Client: Which surface of the target does this binder cover? The target is a GNAT family N-acetyltransferase from an Actinomycetota bacterium, and the design is an 88-residue minibinder.

Target sequence: MAPSTVVRADRADLARLTTTLARAFADDPVFHYLAPGGFDHRRATLAFRMLGINMIEHGEVWRTVGHEAAAYWAPPGKWSVPWTSVAKTVPLSVRAYRWKIPRALAFLSRIEKVHPRDPHYYLEILGTDPSEQGRGLGASLVAPILDRADDEGVGAFLESSKDTNVPYYRRFGFEVVSEIKVPIGPTIWPMWREPR

Starting binder: MRDLPEEYEDILEDLFGDPETVRRAIRILAFAFRGAGITSAEEALPFYEEMLAEYREYARTHSREERREYRREIRNHLAVYLAALELL

Here is the predicted structure of the unmutated complex.
Amino acid sequence: MAPSTVVRADRADLARLTTTLARAFADDPVFHYLAPGGFDHRRATLAFRMLGINMIEHGEVWRTVGHEAAAYWAPPGKWSVPWTSVAKTVPLSVRAYRWKIPRALAFLSRIEKVHPRDPHYYLEILGTDPSEQGRGLGASLVAPILDRADDEGVGAFLESSKDTNVPYYRRFGFEVVSEIKVPIGPTIWPMWREPR
Amino acid sequence: MRDLPEEYEDILEDLFGDPETVRRAIRILAFAFRGAGITSAEEALPFYEEMLAEYREYARTHSREERREYRREIRNHLAVYLAALELL
């Protein structure tokens, strides 16, 4: 079976991609922790649009041709969000997180503290429509960027929101390097991949 | 930034870990409030009402200790809100 074709996404793709990602993350414990009143599809699409606007401008958003899956990748030096990008997402952040904005900021602070100082690609978001899972679509969005990381001699980093996803990422060479615990919320597993 | 009551200072650092992180988070929140037209506690009231509603639902199904931890989180959120409103 031929590998899935992937393309660089742009702002015009966000409406469809945020729908795909909202479905993919419907049971994600970190998303539920940050979302007011639990899961809500509309708020989830707003949250992924907020992240997507920043990543399209300062990183790379990749998708499968049919919008079945998407990945938000930050190249080395681009994982930290610039102030001007925050300004563009303010209306979405208020709509997406509402009273939980301080919780979201505290979460980001904890995530930032575990980010490695070594140059690295950062996988911020990886999601596949649940009806399309099991077809290697995630791998098609991950492997090419890891090949670029290897060519550049830099690592890769992510935070898994589920311990059940850790074996999946190990197949690409990621290993758990710590745990992040948040008040009244889930455990998160930062994972690092050495360049090969 | 104005001096915060001593008990709030520890709470903010516990949430964000250090003074620079606290200042950054408060500035981002103030910027978000400004962009949303929120400049007073009255305009933030719907957020407070949502916090209370979520806590009431949480409290129905959780232990005394879990409820105490949640109330601490509410207090932490209010402290951040007050600090951000003072930057406006």

Consultant: It covers a largely hydrophobic patch around the target's Trp99, Pro102, Leu105 and Ala106, bordered by the positively charged Arg98, Lys100, Arg103 and Lys113. It also reaches the target's helix carrying Val90 and its loop carrying Ile184. All the structures and binding effects here are computed predictions, not laboratory measurements.

Client: Each change is made to the binder's best version so far, which I call the baseline. If Tyr81→Trp is the only difference from the start, does binding stay the same?

Consultant: Yes, predicted binding is about the same, so tyrosine stays. On binder helix 4, Tyr81 rests against the target's Trp99 and Pro102 and hydrogen bonds to its backbone at Arg98 and Trp99. Tryptophan keeps the packing without those bonds, suggesting that the ring matters more than the hydroxyl.

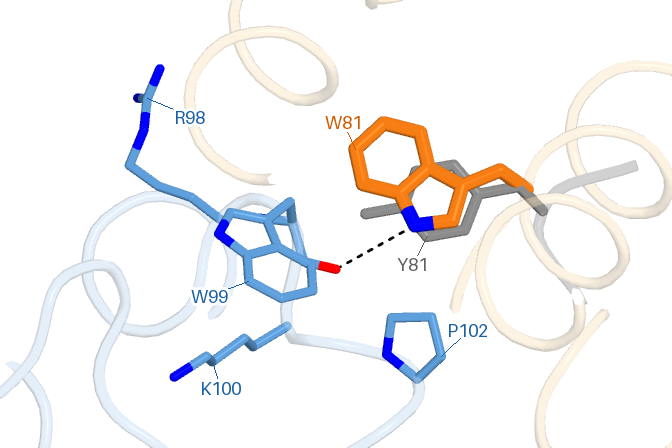
Tyr81→Trp, with the old side chain gray, the new one orange, and target Arg98, Trp99, Lys100 and Pro102 blue. Here and below, any dashes link polar atoms that lie close in one sampled model; only those that persist from model to model count as bonds in the text.

Client: True or false: the Tyr70→Phe variant outperforms the baseline.

Consultant: True, it is predicted to bind better and becomes the baseline. Either ring on helix 4 lies against target Ile184, while binder Phe16 loses a backbone hydrogen bond to target Ser109. Shedding the hydroxyl may suit a nonpolar neighbour, but the contacts don't clearly explain the gain.

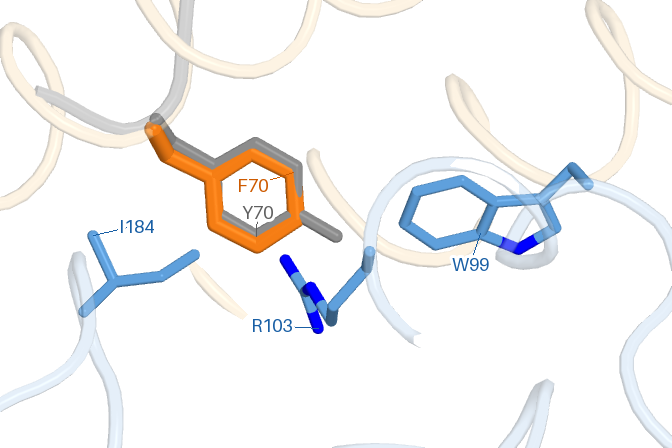
Tyr70→Phe beside target Trp99, Arg103 and Ile184.

Client: True or false: the Tyr81→Leu variant binds less tightly than the baseline.

Consultant: True, modelled binding is weaker. Leucine only grazes target Pro102 and loses both the packing and the backbone hydrogen bond with target Trp99. It probably lacks the reach and flat face that tyrosine and tryptophan share.

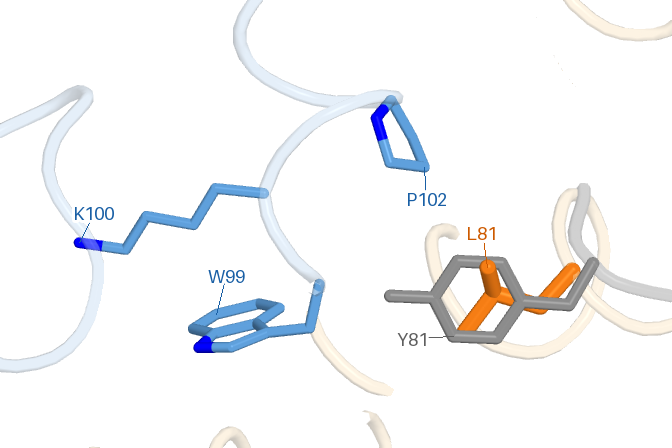
Tyr81→Leu with target Trp99, Lys100 and Pro102.

Client: Could you say whether His77→Gly is favourable for binding?

Consultant: It is predicted to be unfavourable. His77, on binder helix 4, nestles among the target's Trp99, Pro102 and Arg103 and hydrogen bonds to the Arg103 backbone. Glycine hardly reaches even Pro102. The binder's Phe70 and Tyr81 pick up contacts, apparently too little to replace the missing side chain.

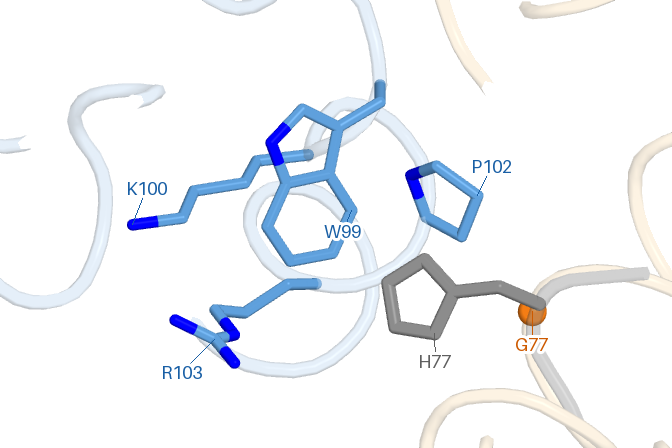
His77→Gly with target Trp99, Lys100, Pro102 and Arg103.

Client: If Leu15→Phe is the only difference from the baseline, does binding remain the same?

Consultant: No, it is expected to increase, and this change carries forward. Leucine on helix 1 touches target Ala106. Phenylalanine keeps that contact, reaches target Pro102 and makes a backbone hydrogen bond to target Arg110. The larger ring plausibly covers more of the hydrophobic patch.

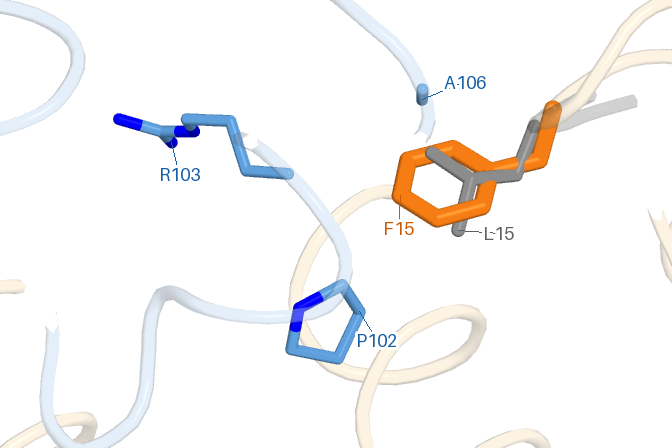
Leu15→Phe near target Pro102, Arg103 and Ala106.

Client: True or false: the Glu54→Gln variant outperforms this baseline.

Consultant: False, its predicted binding is far worse. Glu54, on binder helix 3, forms a salt bridge with target Lys100, hydrogen bonds to the backbone of target Gly37 and leans on target Trp99. Glutamine, similar in size but neutral, keeps only the Trp99 contact, so the charge seems important.

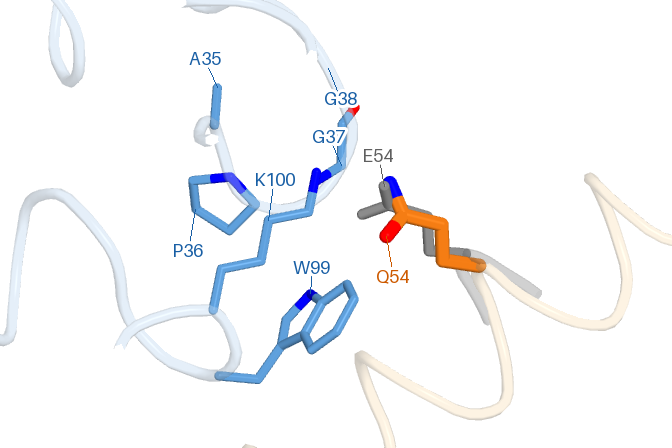
Glu54→Gln with target Gly37, Trp99 and Lys100.

Client: True or false: the Phe47→Leu variant binds less tightly.

Consultant: False, computed binding is roughly equal, and phenylalanine stays. Both side chains reach from helix 3 to the target's Arg98 and Trp99, so a smaller hydrophobic group appears sufficient here.

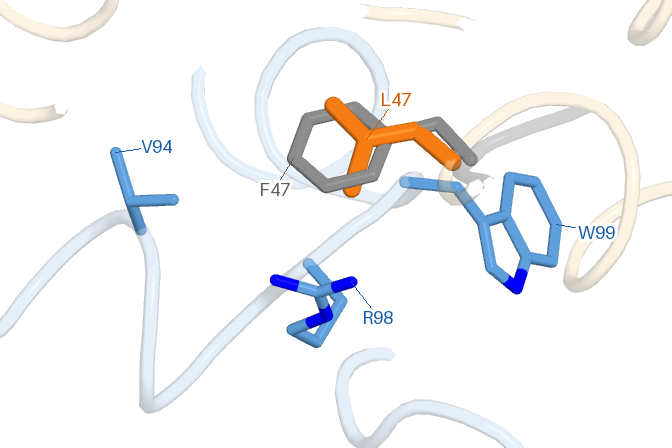
Phe47→Leu beside target Val94, Arg98 and Trp99.

Client: Is Ala25→Gly a favourable change?

Consultant: It is neutral in the predictions, so the baseline stands. The alanine methyl on helix 2 meets target Leu105, which glycine only brushes. Either that small contact adds little, or a new one between binder Phe15 and target Arg103 offsets it.

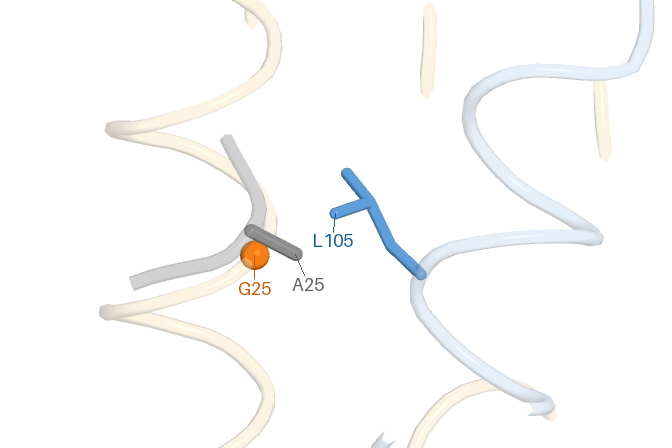
Ala25→Gly next to target Leu105.

Client: With Gly17→Glu as the only difference, does binding stay the same?

Consultant: Yes, it is predicted to stay about level, and glycine remains. In this binder loop, glycine scarcely meets target Lys113, whereas glutamate forms salt bridges with both Lys113 and target Arg110. Such pairs may barely repay the cost of shedding water and fixing flexible side chains. Binder Phe16 also loses a backbone hydrogen bond.

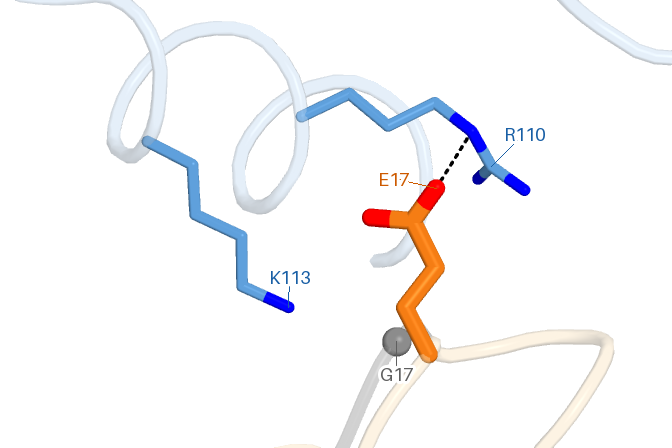
Gly17→Glu with target Arg110 and Lys113.

Client: True or false: the Glu54→His variant binds better than the baseline.

Consultant: False, it is expected to fall far short. Histidine still touches target Trp99, but the links to the target's Lys100 and Gly37 vanish. Binder Glu73 also comes away from target Pro183 and Ile184. A mostly neutral ring seems a poor substitute for the carboxylate.

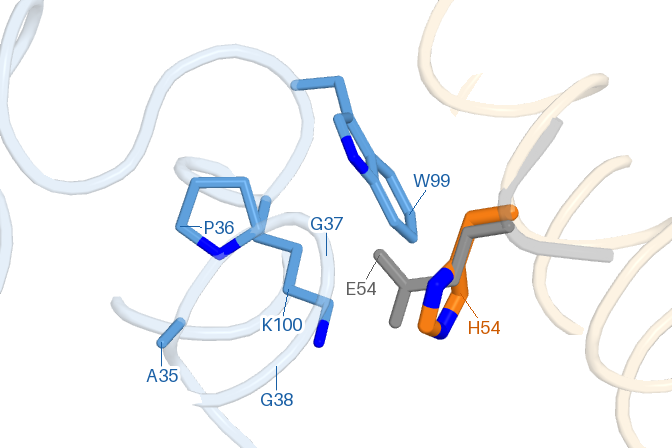
Glu54→His near target Gly37, Trp99 and Lys100.

Client: True or false: the His77→Asn variant holds the target less tightly.

Consultant: True, predicted binding drops. Asparagine stays against the target's Trp99 and Pro102, but loses the packing and backbone hydrogen bond with its Arg103. Although it can form hydrogen bonds, it is probably too short to span this site as histidine does.

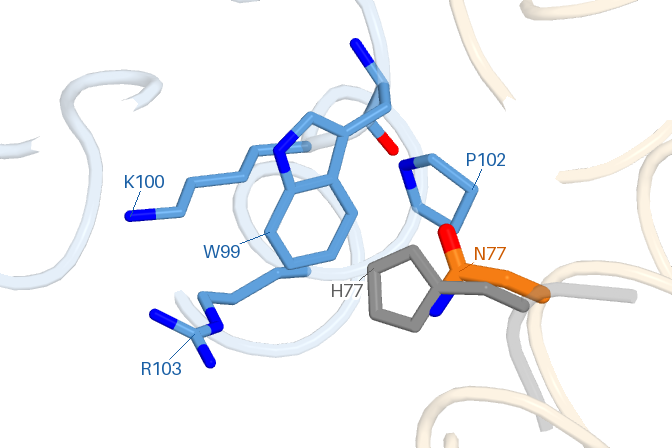
His77→Asn with target Trp99, Pro102 and Arg103.

Client: Could you say whether Tyr81→Lys helps binding?

Consultant: It is predicted to be strongly unfavourable. The variant has no reliable placement on the target, so there are no new contacts to interpret. Replacing the ring against target Trp99 and Pro102 with a flexible positive charge may be costly on an already basic surface.

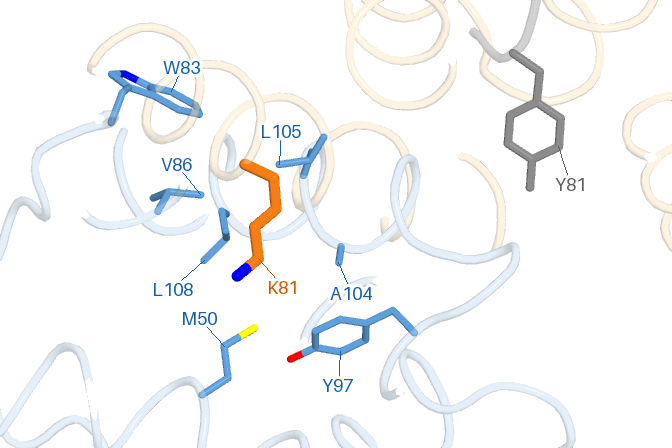
Tyr81→Lys, laid onto the baseline's pose, with target residues including Trp83, Tyr97 and Leu105.

Client: If only Val80→Tyr differs from the baseline, is binding unchanged?

Consultant: No, modelled binding decreases sharply. Both residues on helix 4 contact target Pro102, but with tyrosine here, the binder's adjacent Tyr81 stops packing against target Trp99. The extra bulk may prevent a close fit.

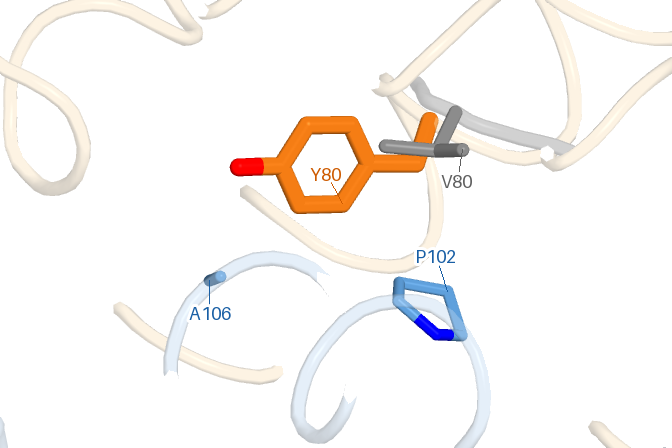
Val80→Tyr beside target Pro102 and Ala106.

Client: True or false: the Val80→Ala variant outperforms the baseline.

Consultant: True, it is predicted to bind better and is the new baseline. Alanine still touches target Pro102, and now the binder's Phe16 and Leu29 do too. Some contacts go, including the salt bridge from binder Asp18 to target Lys113. A smaller side chain seems to let the helices close around the proline, consistent with the tyrosine result.

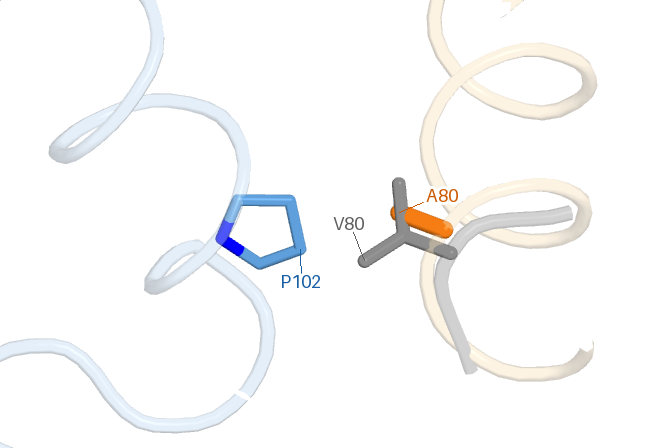
Val80→Ala next to target Pro102.

Client: True or false: the Glu69→Ala variant binds less tightly than this baseline.

Consultant: True, and by a wide predicted margin. Glutamate on helix 4 lies against target Ile184, while alanine makes no lasting contact. The binder shifts, and its Glu73 loses hold of target Pro183 and Ile184. The longer side chain may help seat the helix against that loop.

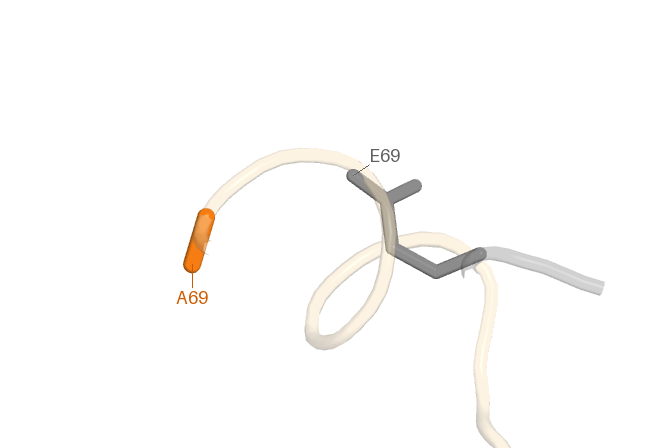
Glu69→Ala, with the old binder laid onto the new pose and no target residue close enough to draw.

Client: Is Glu54→Gln favourable now that the binder carries Ala80?

Consultant: No, the prediction is again very unfavourable. In this baseline, glutamate adds a hydrogen bond to target Trp99 to its earlier contacts. The glutamine variant settles into no dependable pose, so blaming the lost charge remains an inference.

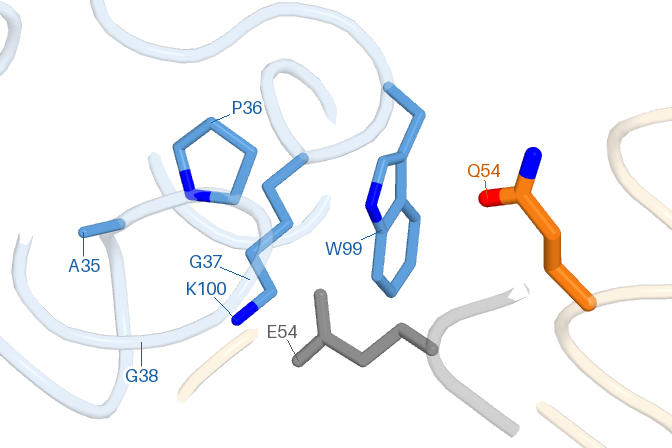
Glu54→Gln, laid onto the baseline's pose, with target Gly37, Trp99 and Lys100.

Client: If Glu54→Asp is the sole difference, does binding remain the same?

Consultant: No, it is expected to fall steeply. Aspartate keeps the charge and touches target Trp99, but loses the salt bridge to target Lys100 and both hydrogen bonds. It is one methylene shorter, which suggests that this site needs reach as well as charge.

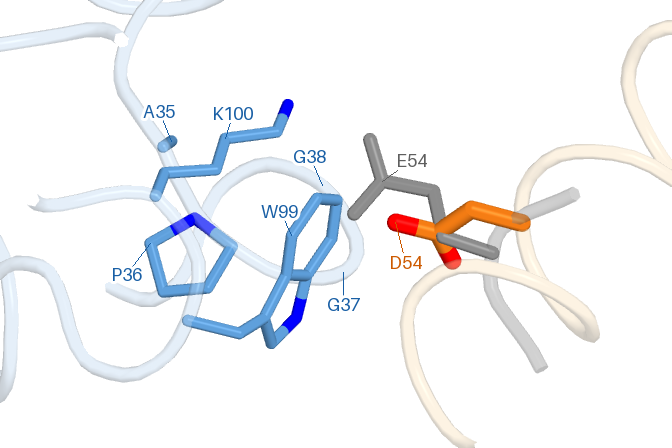
Glu54→Asp with target Gly37, Trp99 and Lys100.

Client: True or false: the Glu73→Gln variant outperforms the baseline.

Consultant: False, computed binding is much worse. Glu73, on binder helix 4, forms a salt bridge with target Arg103 and rests on target Pro183 and Ile184. Neutralising it plausibly removes an anchor, though the variant's pose is too uncertain to confirm that.

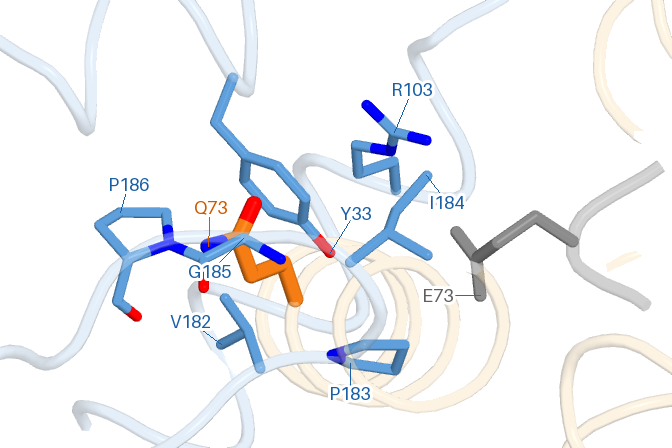
Glu73→Gln, laid onto the baseline's pose, with target Arg103, Pro183 and Ile184.

Client: Which design is best overall?

Consultant: The one carrying Leu15→Phe + Tyr70→Phe + Val80→Ala. It is predicted to bind far better than the start, and its interface is modelled with confidence.

Final binder: MRDLPEEYEDILEDFFGDPETVRRAIRILAFAFRGAGITSAEEALPFYEEMLAEYREYARTHSREERREFRREIRNHLAAYLAALELL

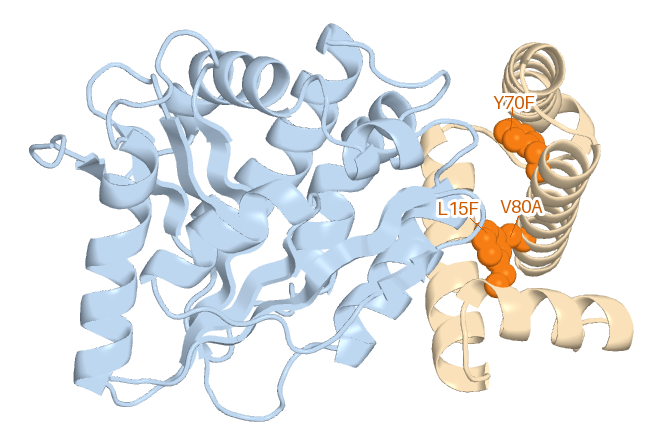
The whole final complex, with the target pale blue, the binder pale orange and the side chains that differ from the start as orange spheres.

Client: So what does this target want from a binder?

Consultant: The predictions favour close packing around the target's Trp99 and Pro102. On the binder, that means an aromatic ring at 81, histidine at 77, phenylalanine at 15 and a small alanine at 80. Near target Ile184, they prefer phenylalanine to tyrosine at binder position 70, and glutamate to alanine at 69. They also favour two well-placed charges, the binder's Glu54 and Glu73, paired with the target's Lys100 and Arg103 respectively.

They argue against neutralising either charge, shortening Glu54, adding bulk at 80, shrinking 77 or giving up the ring at 81. The binder tolerates leucine at 47 and glycine at 25, while extra salt bridges from position 17 bring no predicted gain. Where a charge sits appears to matter more than how many salt bridges form.